# Fitting a two-helix minibinder to a polyketide cyclase

A tryptophan stood out at this site on a Roseobacteraceae polyketide cyclase, sitting on a helix between a broad hydrophobic surface and a cluster of arginines. All structures and outcomes here were computed rather than measured, so every binding effect is a prediction.

Target sequence: MRHPLSQACHAGKPHGQGARQFARFQGVPHQCRLQVRERVVKRTLTFRHVYPVDPDRLFELVTDLDTLEAVTKPWMRFDHLPSGPVREGQVIDVDMSLFGLFPARPYKIVVTKCAGSQHVMTSDETGMGSHLVHMLEVHPSGEGSAELVDRIEVEAGWAAPLVAMWLWLTHRWRHHVRLRLLRRLAEQPE

Starting binder: EEESFFERFIRLAKKLIKEVKKFVDDDDDDGGELASFARAHLPPFLILMYFFFLLKEKEEKKKK

Here is the predicted structure of the unmutated complex.
């Protein structure tokens, strides 16, 4: 003896005798309040730049903390920045000064993923009133070339437009500086 | 005795502009792309940064 539709019977339990039908309607809109107030705009910026080096070399370049400081000058200065390549799970607590002009302020970078074989690095950055989730990918782009893709999610409240302009400025600057670095390495004297 | 925020910003912004010029002047044959980028975008961005940090500094003082 079988009841193949017992699932319907199971769901048909009108136990929903919402015994509290009257009290609950007055609204305890906690979920709505949390949803509205805490979900202020996230902006996503994407930058794509091609370099005349293979993907492995490019990934090494962009994931080395020594290079990070070099390509952000003079826009940012880091105090207490570790050296060398990043690693997954690394927590980088630095003091960052914009332009070298303002007092250095705490800035935290957490490398949440670093997969060299896939040429992917993801980090969380917090400081200066903003939270950035940065995904970096390197892809082949023809013979002897590679494409760097930076995807950045920005959470900065009313300052988000300014942070976006800052990111636009600095990432275009980094591209030109990296090209100059690669050109000079190719021209090294004997 | 104490330098105002505006005076400090201007003095340090002049230092930044000088450092950017040095960094750009070190550029070889790429036609001054860094120089063109800096000339077009640095001045208006510095003005916006001034007001942003000025407002942020005043906000922090109010919280105290």
């Amino acid at each position: 003896m079988r009841h193949p539709l017992s699932q319907a019977c199971h769901a048909g339990k009108p136990h929903g005798q919402g015994a509290r039908q009257f009290a609950r309607f007055q609204g305890v809109p906690h979920q709505c309040r949390l949803q509205v107030r805490e979900r202020v705009v996230k902006r996503t910026l994407t930058f794509r730049h091609v370099y005349p080096v293979d993907p492995d070399r490019l990934f090494e370049l962009v994931t080395d903390l020594d290079t990070l400081e070099a390509v952000t000058k003079p826009w940012m200065r880091f105090d207490h920045l570790p050296s060398g390549p990043v690693r997954e799970g690394q927590v980088i607590d630095v003091d960052m000064s914009l332009f070298g002009l303002f007092p250095a302020r705490p800035y935290k970078i957490v490398v949440t993923k670093c997969a060299g074989s896939q040429h992917v690095m993801t980090s969380d950055e917090t400081g200066m009133g903003s939270h950035l989730v940065h995904m970096l990918e390197v892809h082949p782009s023809g013979e002897g070339s590679a494409e760097l893709v930076d995807r950045i999610e920005v959470e900065a409240g009313w300052a988000a437009p300014l942070v976006a302009m800052w990111l636009w400025l600095t990432h275009r600057w980094r591209h030109h500086v990296r090209l100059r670095l690669l050109r000079r390495l190719a021209e090294q004297p004997e | 005795e104490e330098e105002s925020f505006f005076e400090r910003f201007i003095r340090l912004a002049k230092k930044l502009i000088k450092e950017v010029k040095k960094f750009v002047d070190d550029d070889d044959d790429d036609g001054g792309e860094l120089a063109s980028f800096a000339r077009a975008h640095l001045p208006p961005f510095l003005i916006l940064m001034y007001f942003f940090f000025l407002l942020k500094e005043k906000e922090e003082k109010k919280k105290k």

Both helices of the 64-residue binder initially met that tryptophan, W173. Helix 1 also ran along the target loops carrying P74 and F99 to F102, while helix 2 followed the stretch from W158 to H176. Throughout, residues numbered 70 or above belong to the target, and the rest to the binder.

## Round 1: L12Y+D26E

L12Y+D26E was predicted to enhance affinity greatly, and both mutations were carried forward. On helix 1, tyrosine kept the leucine's contact with L101 and extended to F102. The longer acid at 26 retained a backbone hydrogen bond with R184 but moved its salt bridge from R184 to R180. Extra reach may have helped at either position.

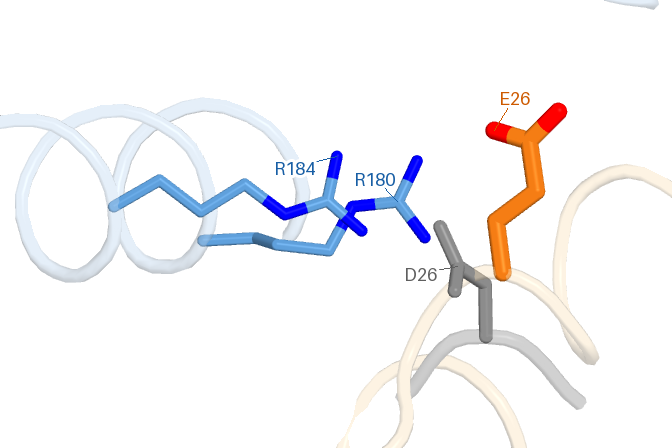
D26E beside R180 and R184, with the old side chain gray, the new one orange and target residues blue. In every panel, a dashed line is a polar contact in that particular model; the discussion ignores those that don't recur across predictions.

## Round 2: K15D+M49L

For K15D+M49L, predicted affinity declined sharply. K15 had rested against L101, a contact the short, charged aspartate lost. On helix 2, leucine met L162 instead of the F99 and F102 rings that flexible methionine had reached. Both mutations plausibly loosened the hold on this hydrophobic loop.

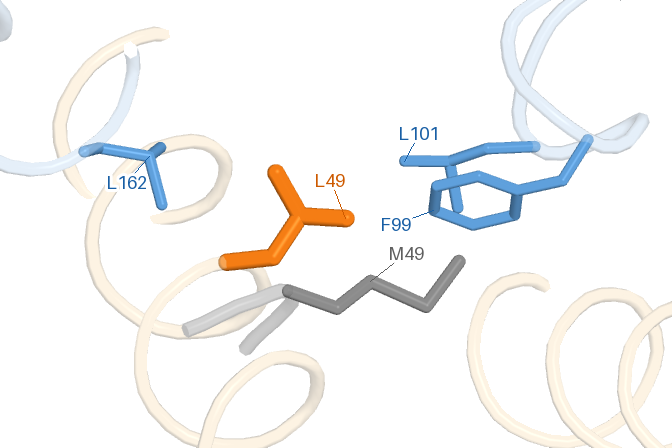
M49L near F99, L101 and L162, with the old binder laid onto the new pose.

## Round 3: L16S+K56T

Following L16S+K56T, the binder was expected to bind more weakly. L16 had packed against W75 and F99, and K56 against F102 and P103. Their smaller, polar replacements only grazed those partners, suggesting a cost in nonpolar coverage.

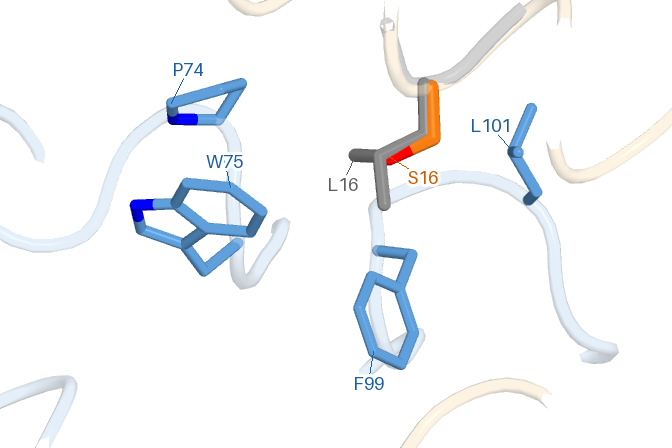
L16S with P74, W75, F99 and L101.

## Round 4: E26I+E33K

The E26I+E33K variant's computed affinity decreased steeply. Isoleucine could not reproduce E26's salt bridge to R180, and lysine reversed a charge beside H176. Losing two acids near the arginines may have been unfavorable, but the modelled pose was too uncertain to establish that.

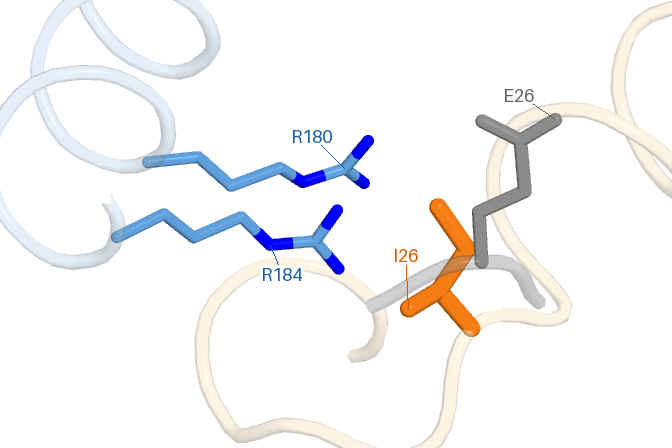
E26I with R180 and R184.

## Round 5: M49Y+K56F

For M49Y+K56F, predicted binding was lower. Both new rings on helix 2 kept their predecessors' partners, and F56 added M128, yet Y12 lost F102. Crowding around F102 was possible, although the contacts offered no clear explanation.

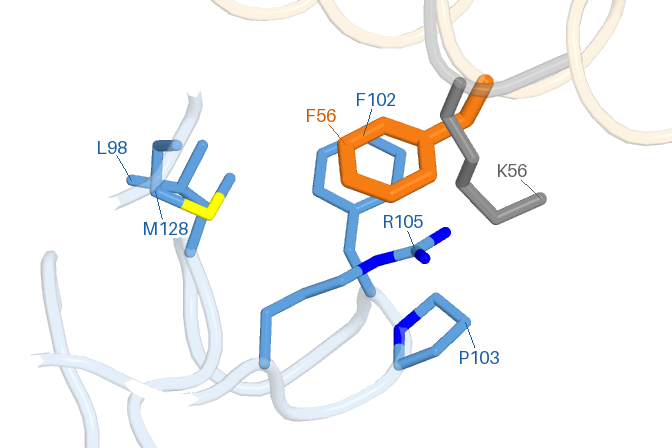
K56F among L98, F102, P103, R105 and M128.

## Round 6: E19T+G31A

Against the best design so far, E19T+G31A ranked about equally for predicted binding and was not kept. Position 19 still only brushed P74, and alanine in the connecting loop gained just a glancing contact with R180. Both positions looked peripheral.

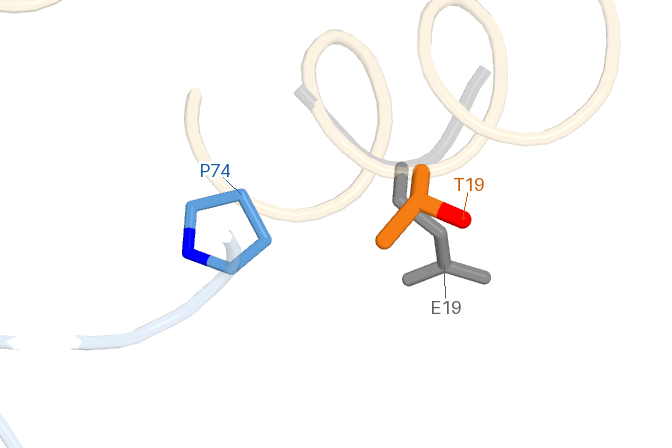
E19T beside P74.

## Round 7: L42I+F53H

L42I+F53H was predicted to lower affinity substantially. Isoleucine sat more firmly against W75 than leucine had, but the more polar histidine lost phenylalanine's contact with F102. The binder shifted, separating Y12 from F102 and K15 from L101. Those losses along one loop probably outweighed the gains.

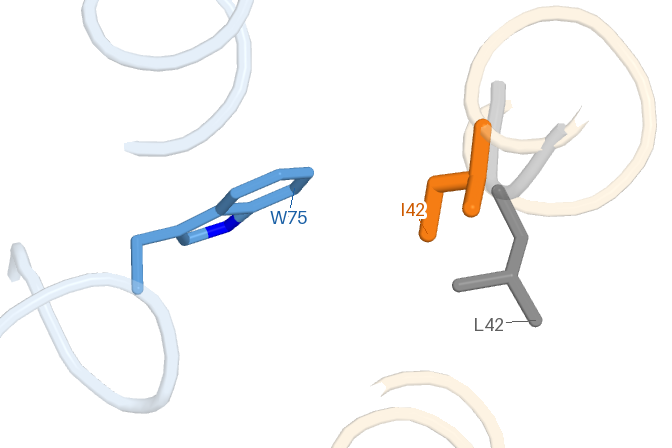
L42I beside W75.

## Round 8: L16M+E26D

For L16M+E26D, modelled affinity declined. Methionine kept F99 but traded W75 for L101 and F102, while the shorter aspartate lost the R180 salt bridge and scarcely reached R184. The binder moved, and V20 also left W75. Either mutation could have unsettled helix 1.

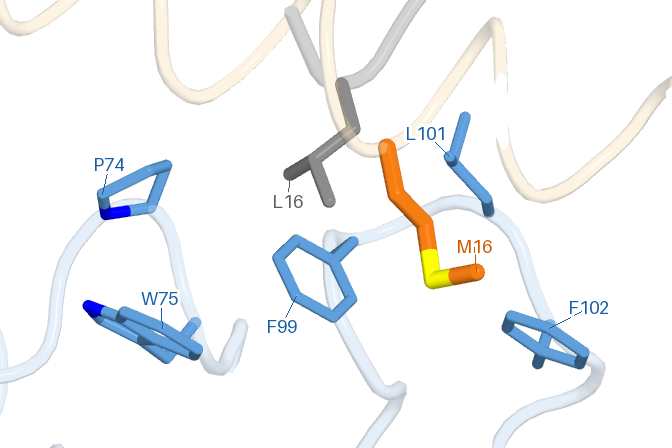
L16M among P74, W75, F99, L101 and F102.

## Round 9: K15Q+V20H

Following K15Q+V20H, the binder was predicted to bind far more weakly. K15 had lain against L101, and V20 against P74 and W75. A larger, polar histidine might have fitted poorly in the valine's place, but without a reliable pose this remained a guess.

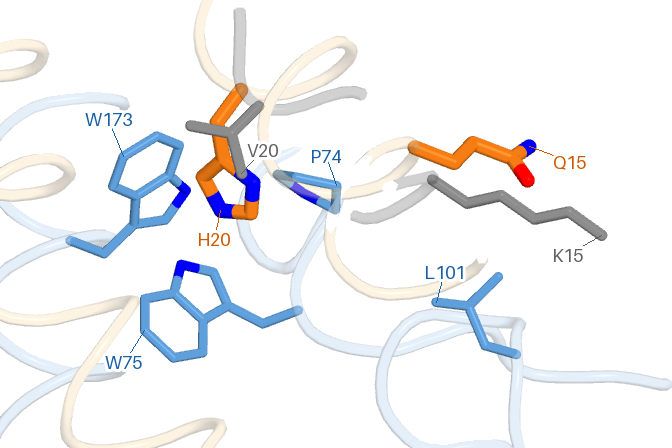
V20H and K15Q with P74, W75, L101 and W173.

## Round 10: L48F+L55F

The L48F+L55F variant's predicted affinity decreased markedly. F48 kept L162 and M165 but exchanged W166 for P161, and F55 retained little of the leucine's packing against W158. H41 and P44 also lost L169, suggesting that the bulkier rings disturbed the seating of helix 2.

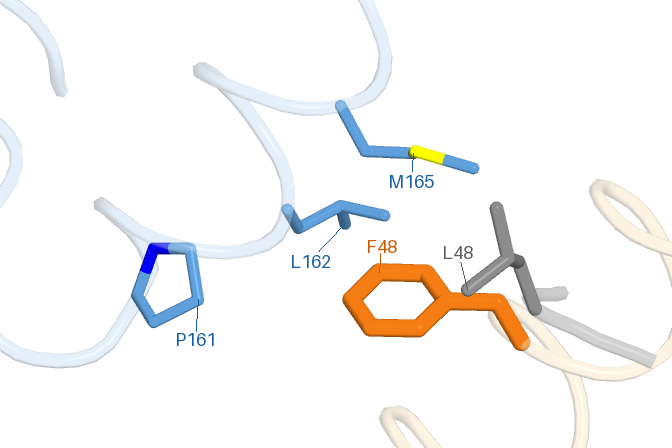
L48F near P161, L162 and M165, with the old binder laid onto the new pose.

## Round 11: L42V+L48Y

For L42V+L48Y, computed binding was much lower. Again, a ring at 48 lost W166. Valine, β-branched like the earlier isoleucine, firmed up the W75 contact while Y12 lost F102 and K15 lost L101. Each mutation echoed an earlier setback, so neither could be singled out.

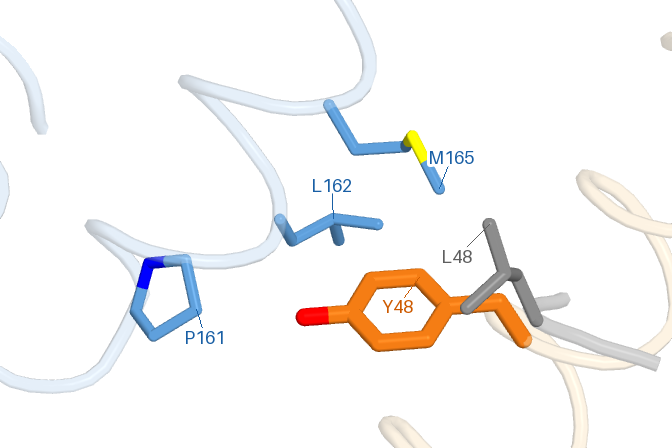
L48Y near P161, L162 and M165, with the old binder laid onto the new pose.

## Round 12: F37Y+P44L

Compared with the best design so far, F37Y+P44L ranked higher for predicted binding, and both mutations were carried forward. Y37 preserved the ring's packing against R172, W173 and H176 and added a hydrogen bond to the L169 backbone. L44 touched L169 as proline had, but restored a backbone amide hydrogen within helix 2. The new bond, a more regular helix, or both could explain the gain.

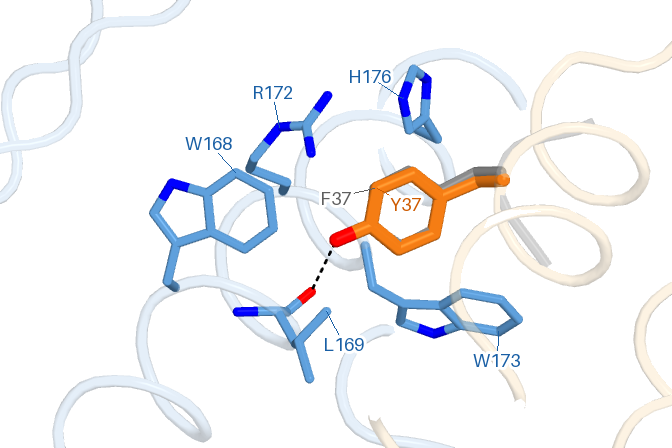
F37Y among W168, L169, R172, W173 and H176.

## Round 13: E2K+E19N

E2K+E19N was predicted to roughly preserve affinity and was not retained. Position 2 made no lasting target contact with either charge. N19 merely skimmed P74 and L101, much as glutamate had skimmed P74.

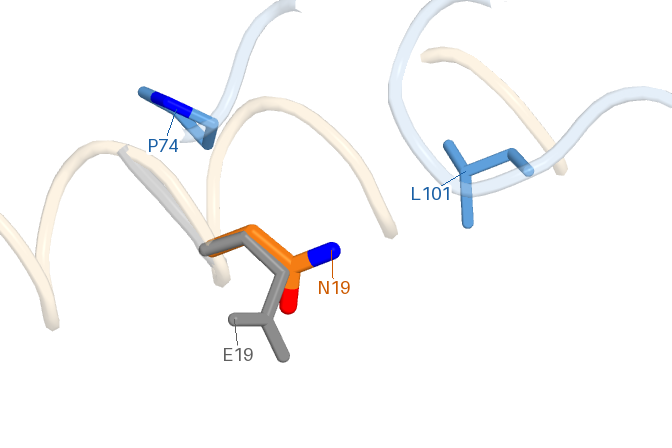
E19N beside P74 and L101.

## Round 14: L48Q+K56Y

For L48Q+K56Y, predicted affinity held about steady, and the pair was set aside. Glutamine kept most of the leucine's packing, including W166, and hydrogen-bonded to the backbones of L162 and W166, perhaps offsetting the cost of burying an amide. Y56 retained F102 and P103 and added R105.

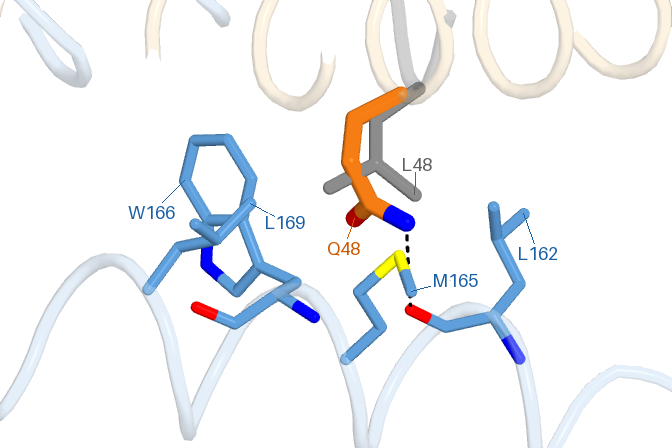
L48Q among L162, M165, W166 and L169.

## Round 15: F23Y+H41V

Following F23Y+H41V, the binder was expected to bind more weakly. Tyrosine gained a hydrogen bond to the A70 backbone but gave up P74, V177 and the backbone hydrogen bond with R180. The smaller valine kept L169 and lost W168. The added bond apparently did not repay these losses.

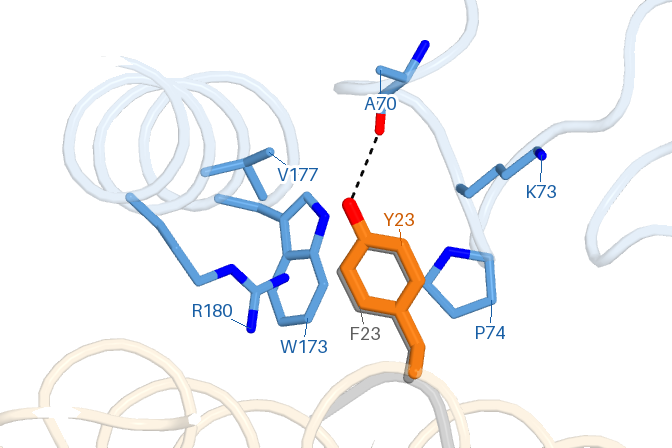
F23Y among A70, K73, P74, W173, V177 and R180.

## Round 16: D27N+E59Q

The D27N+E59Q variant's computed affinity was essentially maintained, and it was not adopted. In the connecting loop, asparagine replaced the R184 salt bridge with backbone hydrogen bonds to R180 and R184, while E33 paired with R183, possibly compensating. Position 59 lost only a marginal contact with R105.

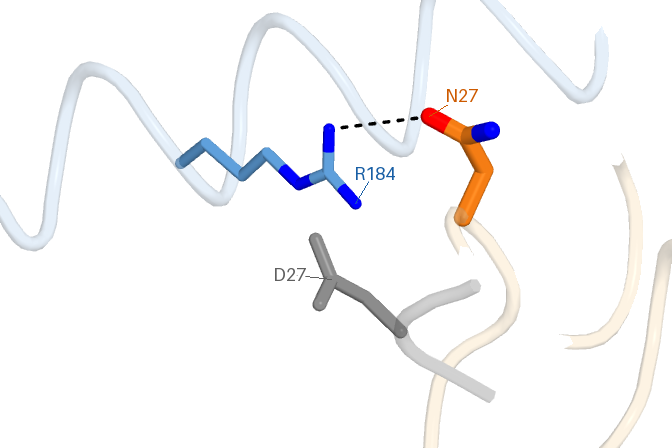
D27N beside R184.

## Round 17: K15L+F23L

For K15L+F23L, predicted binding was about level, and neither mutation was kept. L15 packed against L101 as lysine had, suggesting that nonpolar surface mattered more there than charge. L23 lost W173 and V177 but held K73, P74 and the backbone hydrogen bond with R180.

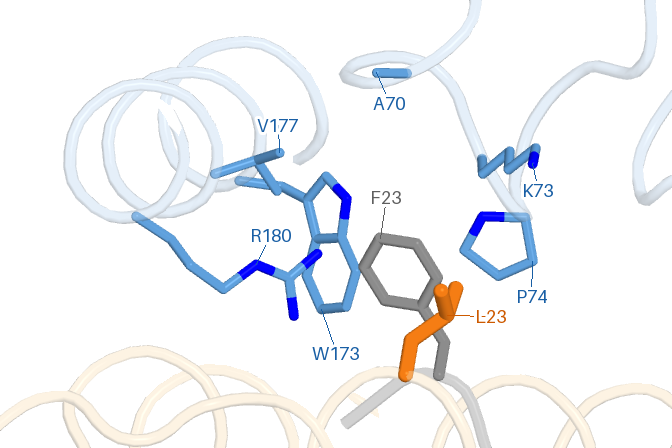
F23L among A70, K73, P74, W173, V177 and R180.

## Round 18: F51Y+F52T

Set against the best design so far, F51Y+F52T ranked about equally for predicted binding and was not retained. Y51 still met L162, while T52 kept L98 and exchanged F99 and M128 for F102. A large ring at 52 seemed dispensable in this pairing.

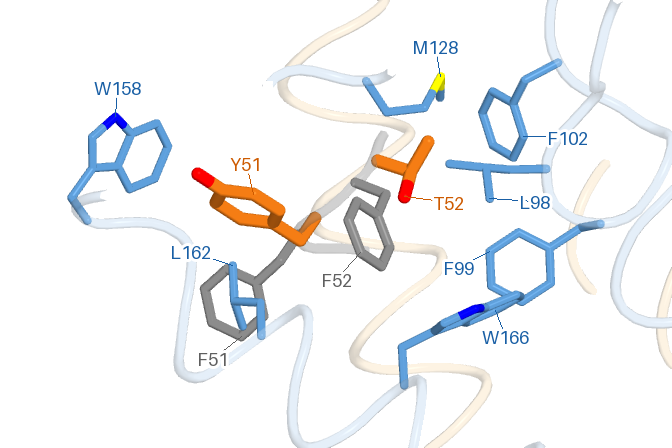
F52T and F51Y with L98, F99, F102, M128, W158, L162 and W166.

## What the predictions favored

The best design overall was L12Y+D26E+F37Y+P44L, from round 12. It had a confidently modelled interface and far better predicted binding than the start.

Final binder: EEESFFERFIRYAKKLIKEVKKFVDEDDDDGGELASYARAHLPLFLILMYFFFLLKEKEEKKKK

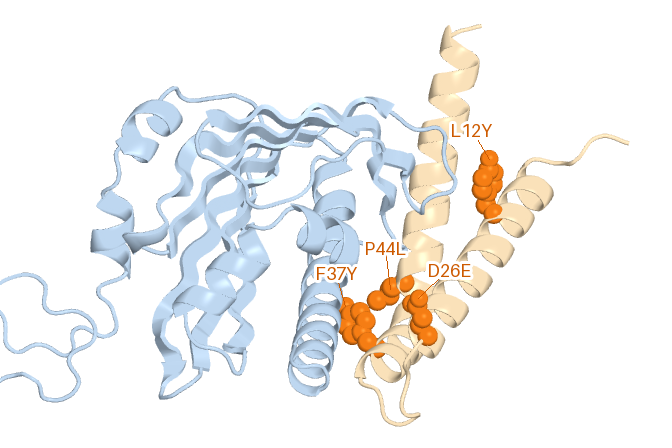
The final complex, with the target pale blue, the binder pale orange and side chains differing from the start as orange spheres.

Because mutations came in pairs, preferences at single positions remained inferences. On helix 1, the predictions favored tyrosine at 12 against L101 and F102, lysine or leucine at 15 against L101, leucine at 16 and valine at 20 over W75, and phenylalanine or leucine at 23 beside P74. Near the arginines they favored acidic or hydrogen-bonding residues, including glutamate at 26, although its salt bridge was not among the final contacts.

On helix 2, they favored tyrosine at 37 against W173, leucine at 44 over L169, and leucine or glutamine at 48 reaching W166. L34, H41 and F45 supplied further packing, while M49 and F53 held F102. Positions 2, 19, 31, 51, 52 and 59 tolerated the substitutions tried.

The predictions argued against rings at 48, β-branched residues at 42, and removing the acids at 26 and 33 together. They also disfavored polar replacements at 15, 16 and 53 that surrendered packing on the target's hydrophobic loops.